Researcher: The target is a carrier domain-containing protein from Gammaproteobacteria: MVNREIVMDYILSCLQDLVKNGVEIKPDSDLVNDLGLESIKVMDLLMMLEDRFDISIPINILLDVKTPAQLMETLLPWLENN

The starting design is a 69-residue minibinder: ERRRRRKALRRRRKRRLRRRLKKLSKETAERVFEYLLRIMRYLKANGGDDDDDVADDALDRLLDEAANQ

Here is the predicted structure of the unmutated complex.
């Protein structure tokens, strides 16, 4: 069963690989403005999530998602219905 | 079957989009990506599809325009 903690832990883990060393990563950190992620890296994050949870994530979720917490909240209903 | 095919196509399209953006300079890639999101916002607000296929078509137009500049 996929739950909130599993999703958040994986998102933060992926961000450790994508974000510049020494930058603090929090659930409310802005992916672009605080963490400095480029479009390519944000797409990498989505693709990692797709592979981990065997889902497809439309790019347009980025219209409403700016932080790891927002990403988790957007994905949870999707995963629970799977 | 339709749902499974749509999932596979969306994931493949995203990988293709990433590869095409990677060929651009960092600054150009960011501008293209921002423009794609604006197109998706417009289409979503007007009841259009939010599939990555639309993003791929928009990317084709933007890359053609950039090559002509």
């Amino acid at each position: 069963m996929v739950n909130r903690e599993i999703v958040m832990d994986y998102i933060l883990s992926c961000l450790q690989d994508l974000v510049k060393n020494g930058v603090e990563i929090k659930p409310d950190s802005d992916l672009v403005n605080d963490l400095g992620l480029e479009s390519i890296k944000v797409m990498d994050l989505l693709m990692m999530l797709e592979d981990r949870f065997d889902i497809s994530i439309p790019i347009n979720i980025l219209l409403d998602v700016k932080t790891p917490a927002q990403l988790m909240e957007t994905l949870l209903p999707w995963l629970e219905n799977n | 079957e339709r749902r499974r095919r749509r999932k596979a196509l969306r994931r493949r399209r995203k990988r293709r989009l990433r590869r095409r953006l990677k060929k651009l300079s960092k600054e150009t890639a960011e501008r293209v990506f921002e423009y794609l999101l604006r197109i998706m916002r417009y289409l979503k607000a007007n009841g259009g599809d939010d599939d990555d296929d639309v993003a791929d078509d928009a990317l084709d137009r933007l890359l053609d325009e950039a090559a002509n500049q």

Where do they meet?

Modeller: The target offers a hydrophobic patch, including M43, M47, I59, L62 and L63, bordered by acidic E38, D44, E50, D51, D54 and D64. The binder covers it with its first two helices. Every structure and binding outcome here is computed, with nothing measured.

Researcher: Take R10E+D50L. Binder R10 hydrogen-bonds to target S56 and rests against P58, while binder loop residue D50 has no stable partner.

Modeller: Predicted affinity is essentially unchanged. E10 keeps the hydrogen bond but loses the packing, and L50 only grazes target N60. The starting design remains the incumbent, the best so far.

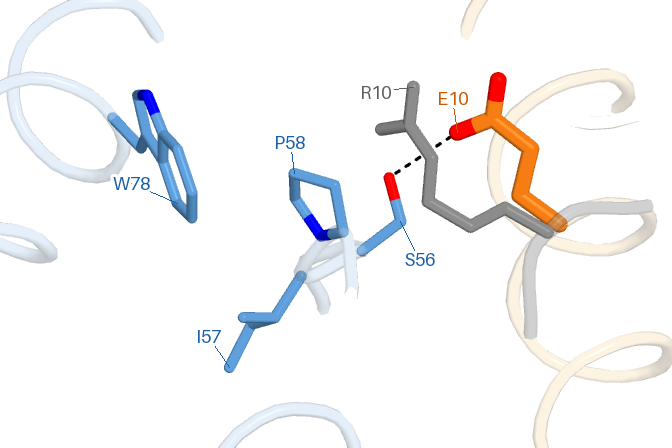
R10E beside target S56, I57, P58 and W78, with the old side chain gray, the new one orange and target residues blue. These views use one predicted model apiece and draw its polar contacts as dashes; the text follows the consensus of the predictions, so the two can differ.

Researcher: What about D52A? This loop aspartate brushes target P58 and I59.

Modeller: The modelled interaction holds steady. Alanine settles against target P58, so the carboxylate seems dispensable.

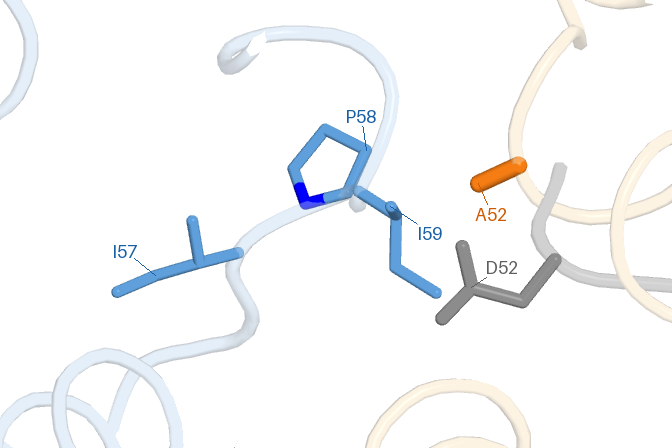
D52A near target I57, P58 and I59.

Researcher: And K14L+D50H? Besides the loop swap, this replaces a first-helix lysine that lies against target M47 and I59, salt-bridges E50 and hydrogen-bonds to the I57 backbone.

Modeller: The pair is predicted to weaken binding. L14 only skims target E50 and I57, and H50 hardly reaches N60. Losing lysine's polar bonds without gaining snug packing may be the cost.

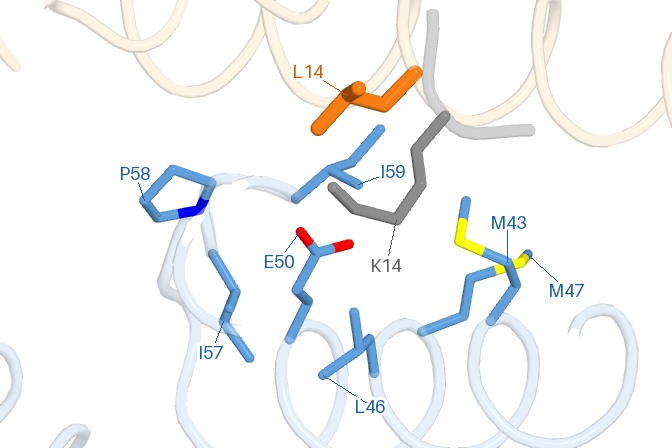
K14L among target M47, E50, I57 and I59.

Researcher: How does K22E+E30D fare? K22 grazes target I40. E30, on the second helix, hydrogen-bonds to target S39 but sits against the like-charged E38.

Modeller: Predicted affinity stays about level. E22 still grazes target I40, and the shorter D30 keeps the S39 bonds while withdrawing from E38. Reduced repulsion may offset lost packing.

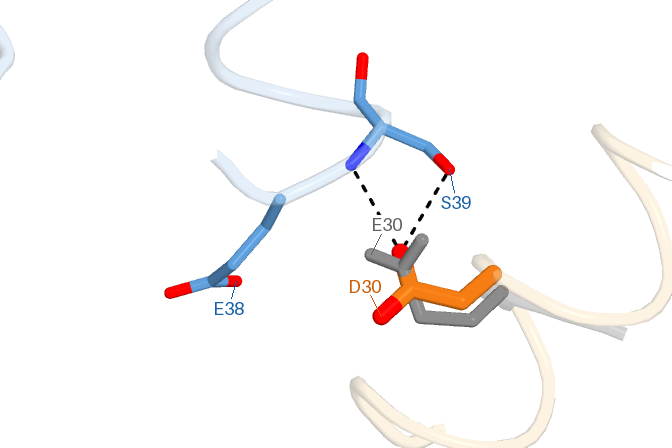
E30D beside target E38 and S39.

Researcher: Consider K14M+L17F. K14 bonds to target E50 and I57, and L17, a turn along the helix, touches target M43.

Modeller: By the model, this mutant is about as likely to bind. M14 nestles among target M43, L46, M47 and I59, while F17 meets M43 and I59. Added hydrophobic contact plausibly compensates for the missing polar bonds.

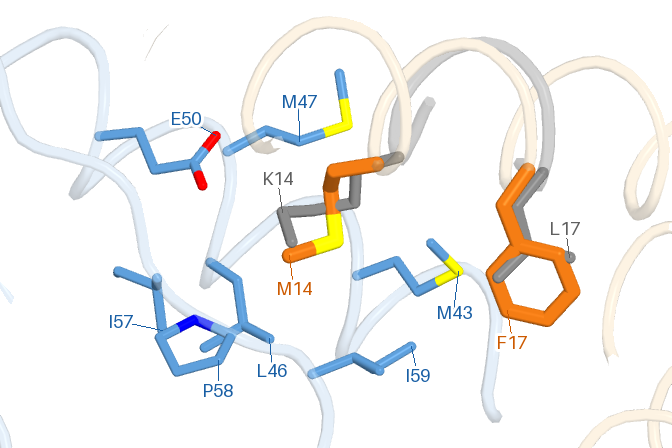
K14M+L17F with target M43, L46, M47, E50 and I59.

Researcher: What of K26L+F33L on the second helix? K26 salt-bridges target E38, and F33 lies across target S39, M43, I59 and L62.

Modeller: The modelled interaction gets weaker. L26 touches target E38 without pairing charges, and L33 retains only S39. Either the lost salt bridge or leucine's shorter reach across the patch could be responsible.

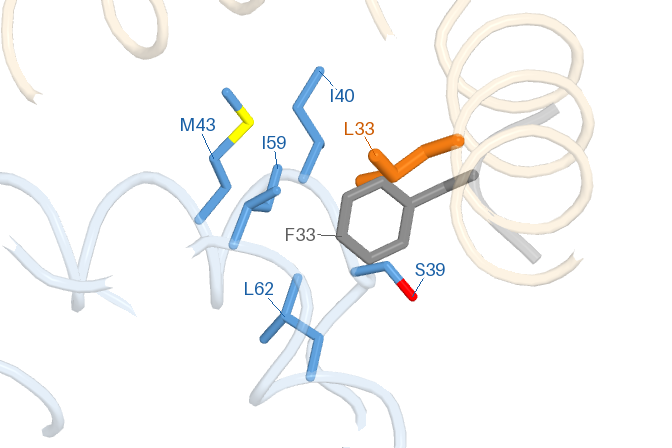
F33L facing target S39, M43, I59 and L62.

Researcher: And D50H alone, where the aspartate has no lasting contact?

Modeller: Predicted affinity hardly moves, and histidine finds no steady partner either. That points to K14L as the liability in K14L+D50H.

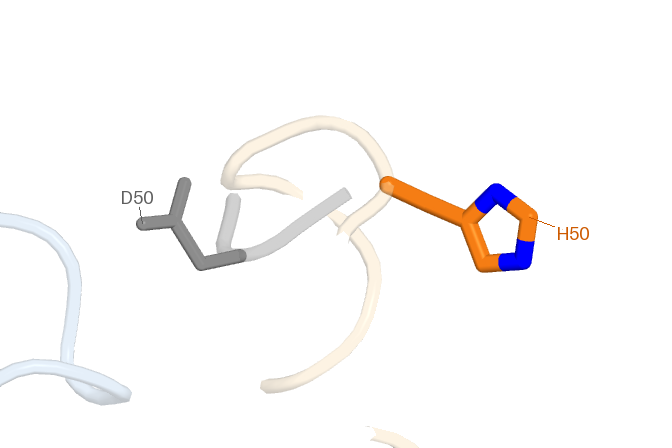
D50H, with the old binder overlaid on the new pose and no target residue close enough to draw.

Researcher: What happens with K26I+E30I? Both original residues touch target E38, and E30 hydrogen-bonds to the S39 side chain and backbone.

Modeller: This mutant is far less likely to bind, by the model. It has no reliable placement, so new contacts cannot be read. Isoleucine side chains form neither salt bridges nor hydrogen bonds, which may leave this edge unanchored.

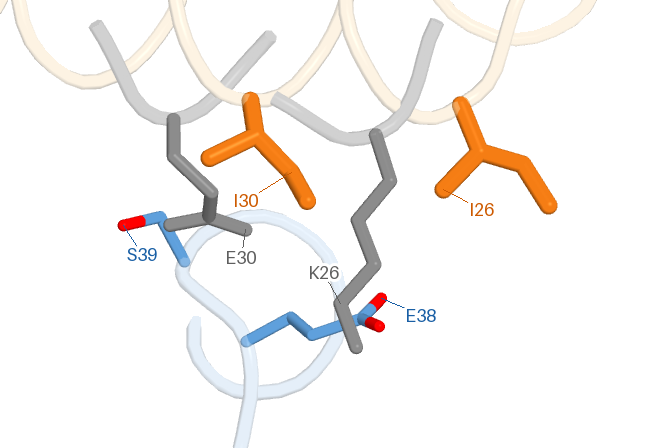
K26I+E30I with target E38 and S39.

Researcher: Take R15N+F33L. R15, on the first helix, touches target M47 and salt-bridges target D51, while F33 covers the hydrophobic patch.

Modeller: Predicted affinity decreases. N15 keeps target M47 but loses the bridge, and L33 again reaches only S39. Both F33L mutants suggest that the aromatic ring matters, though neither isolates it.

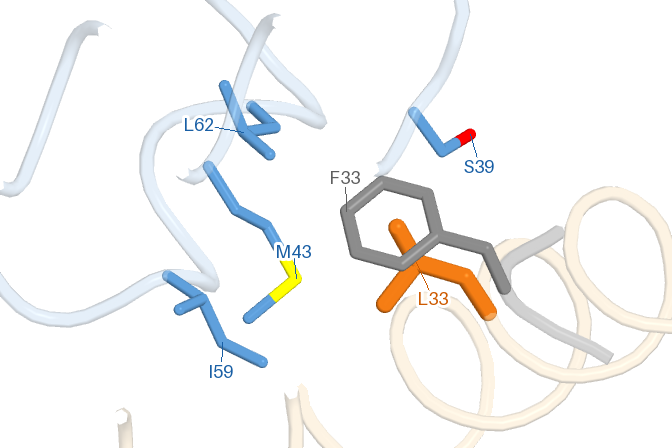
F33L near target S39, M43, I59 and L62.

Researcher: And K14L+F33Q? K14 pairs with target E50, and both old side chains contact target I59.

Modeller: The modelled interaction gets much weaker, and no dependable arrangement emerges. Putting polar glutamine over the hydrophobic patch while removing lysine's bonds probably strips away too much support.

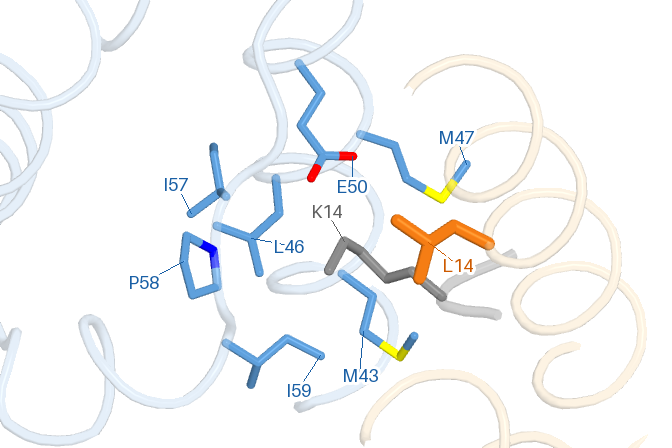
K14L beside target M43, M47, E50 and I59.

Researcher: What about R41A+D50L? R41, on the second helix, leans on target L63, and D50 is unengaged.

Modeller: Predicted affinity increases, making this the incumbent. A41 only brushes target L63, L50 lightly meets N60 and L63, and binder M40 now rests on L63 too. Removing charges around that leucine may suit it. D50L made no evident difference alongside R10E, so neither swap earns sole credit.

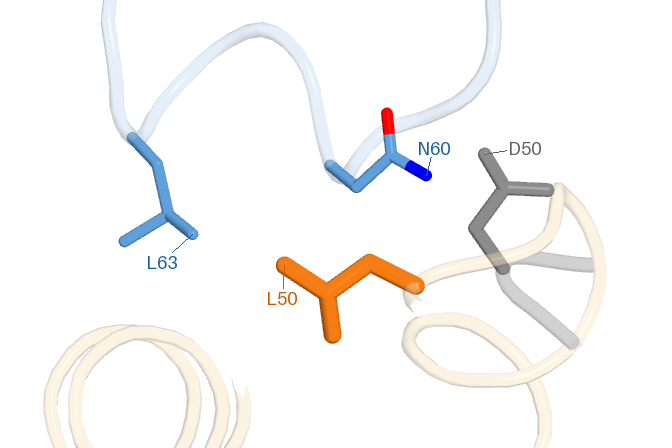
D50L near target N60 and L63.

Researcher: On that background, what does L36H do? This second-helix leucine just reaches target I59.

Modeller: It is predicted to weaken binding. Histidine also just reaches I59, but binder F33 loses target L62 and binder M40 loses L63, despite some gains along the first helix. A more polar ring may unsettle neighbouring hydrophobic packing.

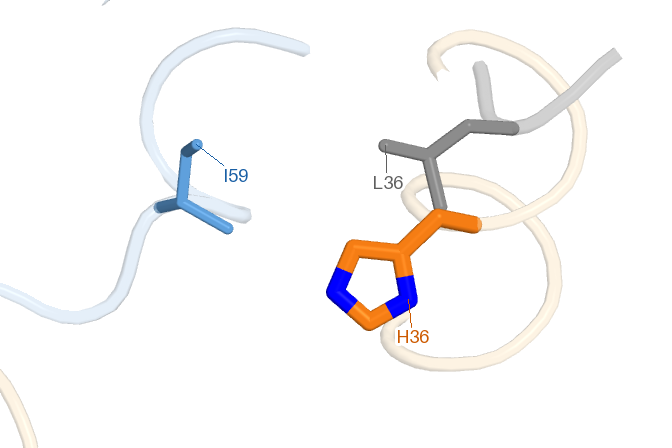
L36H beside target I59.

Researcher: Consider K14L+L21M. In the incumbent, K14 touches target M43 and M47 and bonds to E50 and I57. L21, further along that helix, contacts target S39 and I40.

Modeller: The modelled interaction gets stronger, and both swaps join the incumbent. L14 fits against target M47 and I59, M21 meets M43, and binder R15 picks up a salt bridge to target E50. Better packing and a replacement partner for E50 may explain why leucine is now accommodated, though the swaps' separate contributions are unknown.

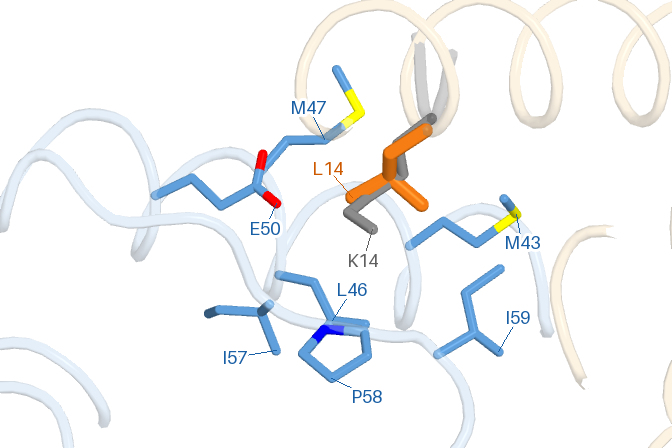
K14L amid target M43, M47, E50 and I59.

Researcher: And E1S? The binder's N-terminal glutamate has no persistent target contact.

Modeller: The mutant is more likely to bind, by the model, and becomes the incumbent. Serine has no persistent contact either, so the contacts do not explain the gain.

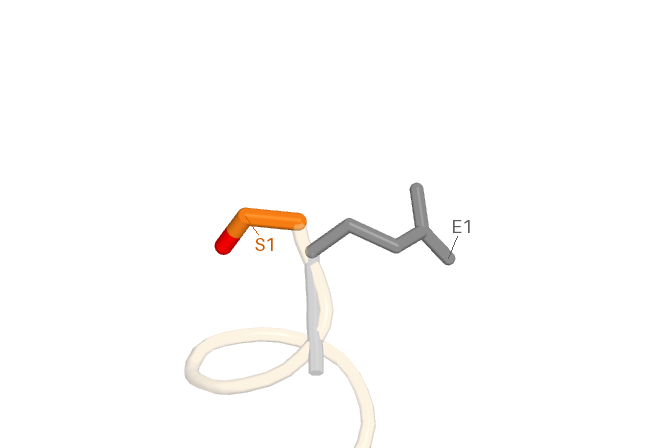
E1S, with no target residue near enough to show.

Researcher: What does K7Q do? This first-helix lysine salt-bridges target D54, hydrogen-bonds to its backbone and touches I55.

Modeller: Predicted affinity decreases sharply. Q7 makes no stable contact, and binder L14 and R15 each lose an interaction with target M47. Lysine's charge and reach apparently secure this end of the helix in a way that neutral glutamine cannot.

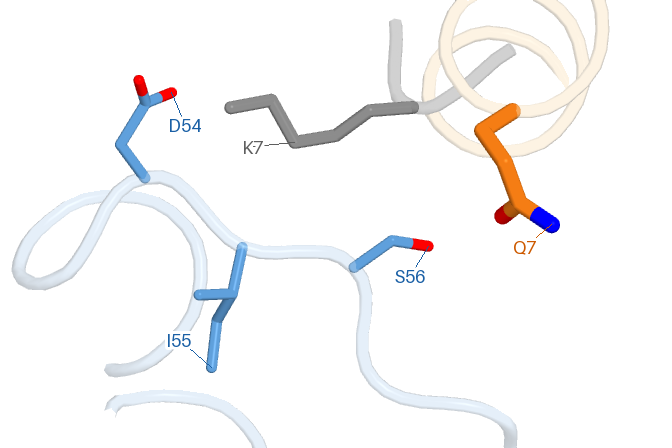
K7Q near target D54, I55 and S56.

Researcher: How about K26G+K44R? At opposite ends of the second helix, K26 pairs with target E38, while K44 pairs with target D64 and touches L63.

Modeller: Together they are predicted to weaken binding. R44 preserves lysine's contacts, whereas G26 loses target E38. Glycine, which also tends to loosen helices, is the likelier cause, although it is not isolated.

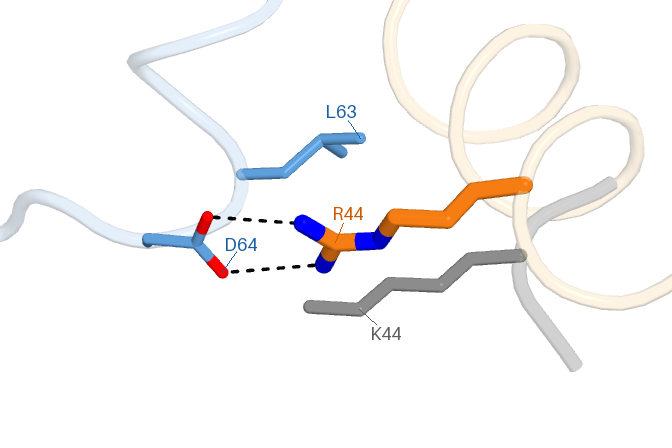
K44R beside target L63 and D64.

Researcher: And E30D+D52A? E30 hydrogen-bonds to target S39 next to E38, and D52 now rests on target P58.

Modeller: The modelled interaction is about as strong as before. D30 keeps the S39 bonds and A52 keeps P58. Elsewhere, new packing on target I40 and V42 may balance losses that include binder K26's salt bridge.

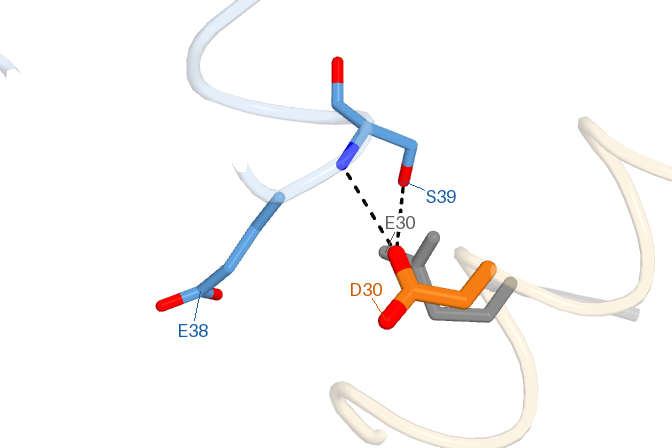
E30D with target E38 and S39.

Researcher: What about K22E alone? That first-helix lysine only skims target I40.

Modeller: Predicted affinity shows no clear change. Glutamate skims I40 too, suggesting that this position is too peripheral for its charge to matter much.

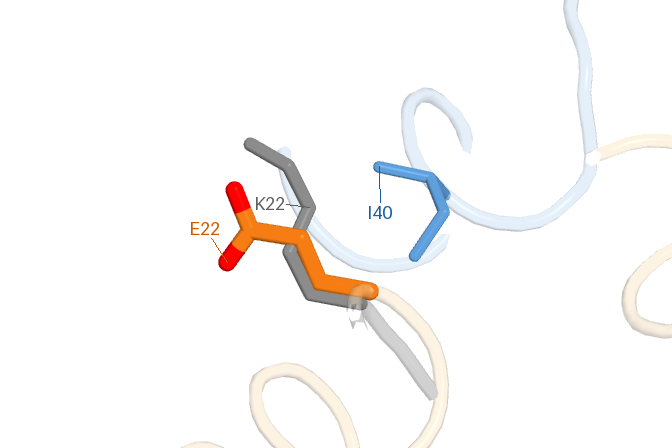
K22E near target I40.

Researcher: Take L37N+M40S on the second helix. L37 contacts target L62, and M40 lies against target N60 and L63.

Modeller: By the model, binding becomes far less likely, with no trustworthy bound structure to inspect. These polar replacements probably cannot cover the target's leucines, though the loss cannot be assigned to either alone.

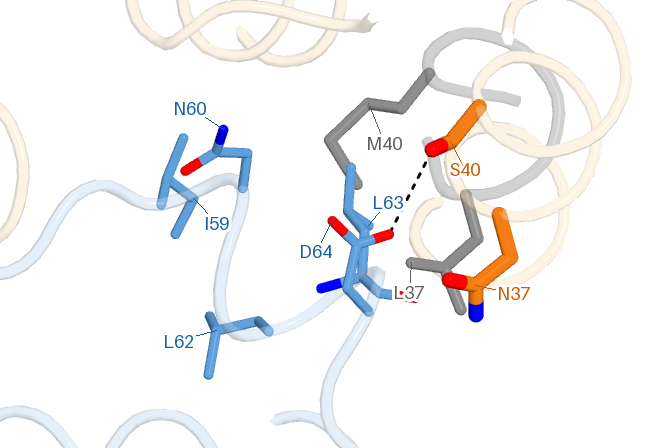
L37N+M40S facing target N60, L62 and L63.

Researcher: Which design comes out best overall?

Modeller: The one carrying E1S+K14L+L21M+R41A+D50L, with a confidently modelled interface and far stronger predicted binding than the start: SRRRRRKALRRRRLRRLRRRMKKLSKETAERVFEYLLRIMAYLKANGGDLDDDVADDALDRLLDEAANQ

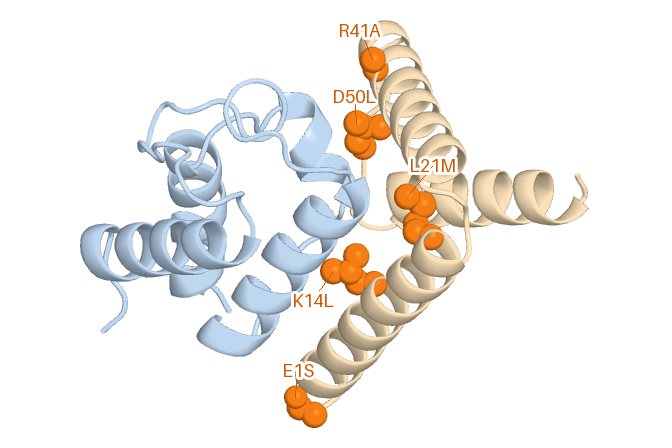
The final complex, with the target pale blue, the binder pale orange and side chains that differ from the start as orange spheres.

Researcher: So what does this target want from a binder?

Modeller: The predictions favor a hydrophobic centre flanked by positive charges. Binder K7, paired with target D54, has the clearest individual support. Binder R11, R15 and R18 meet the target's acids from D44 to D54, while binder K26 and K44 pair with target E38 and D64. Binder position 30 suits glutamate or aspartate, either of which hydrogen-bonds to target S39.

In the centre, they favor an aromatic ring at binder position 33 and sizeable nonpolar side chains at 21, 37 and 40, covering target M43, L62 and L63. Binder position 14 depends on context, accepting lysine that bonds or a hydrophobic residue that packs well. Alanine at 41 with leucine at 50 is favored, as is serine at 1, while 22 and 52 tolerate the swaps tried.

They argue against glutamine at 7, histidine at 36, and combinations that remove K26, shrink F33 or turn the second helix's hydrophobic face polar.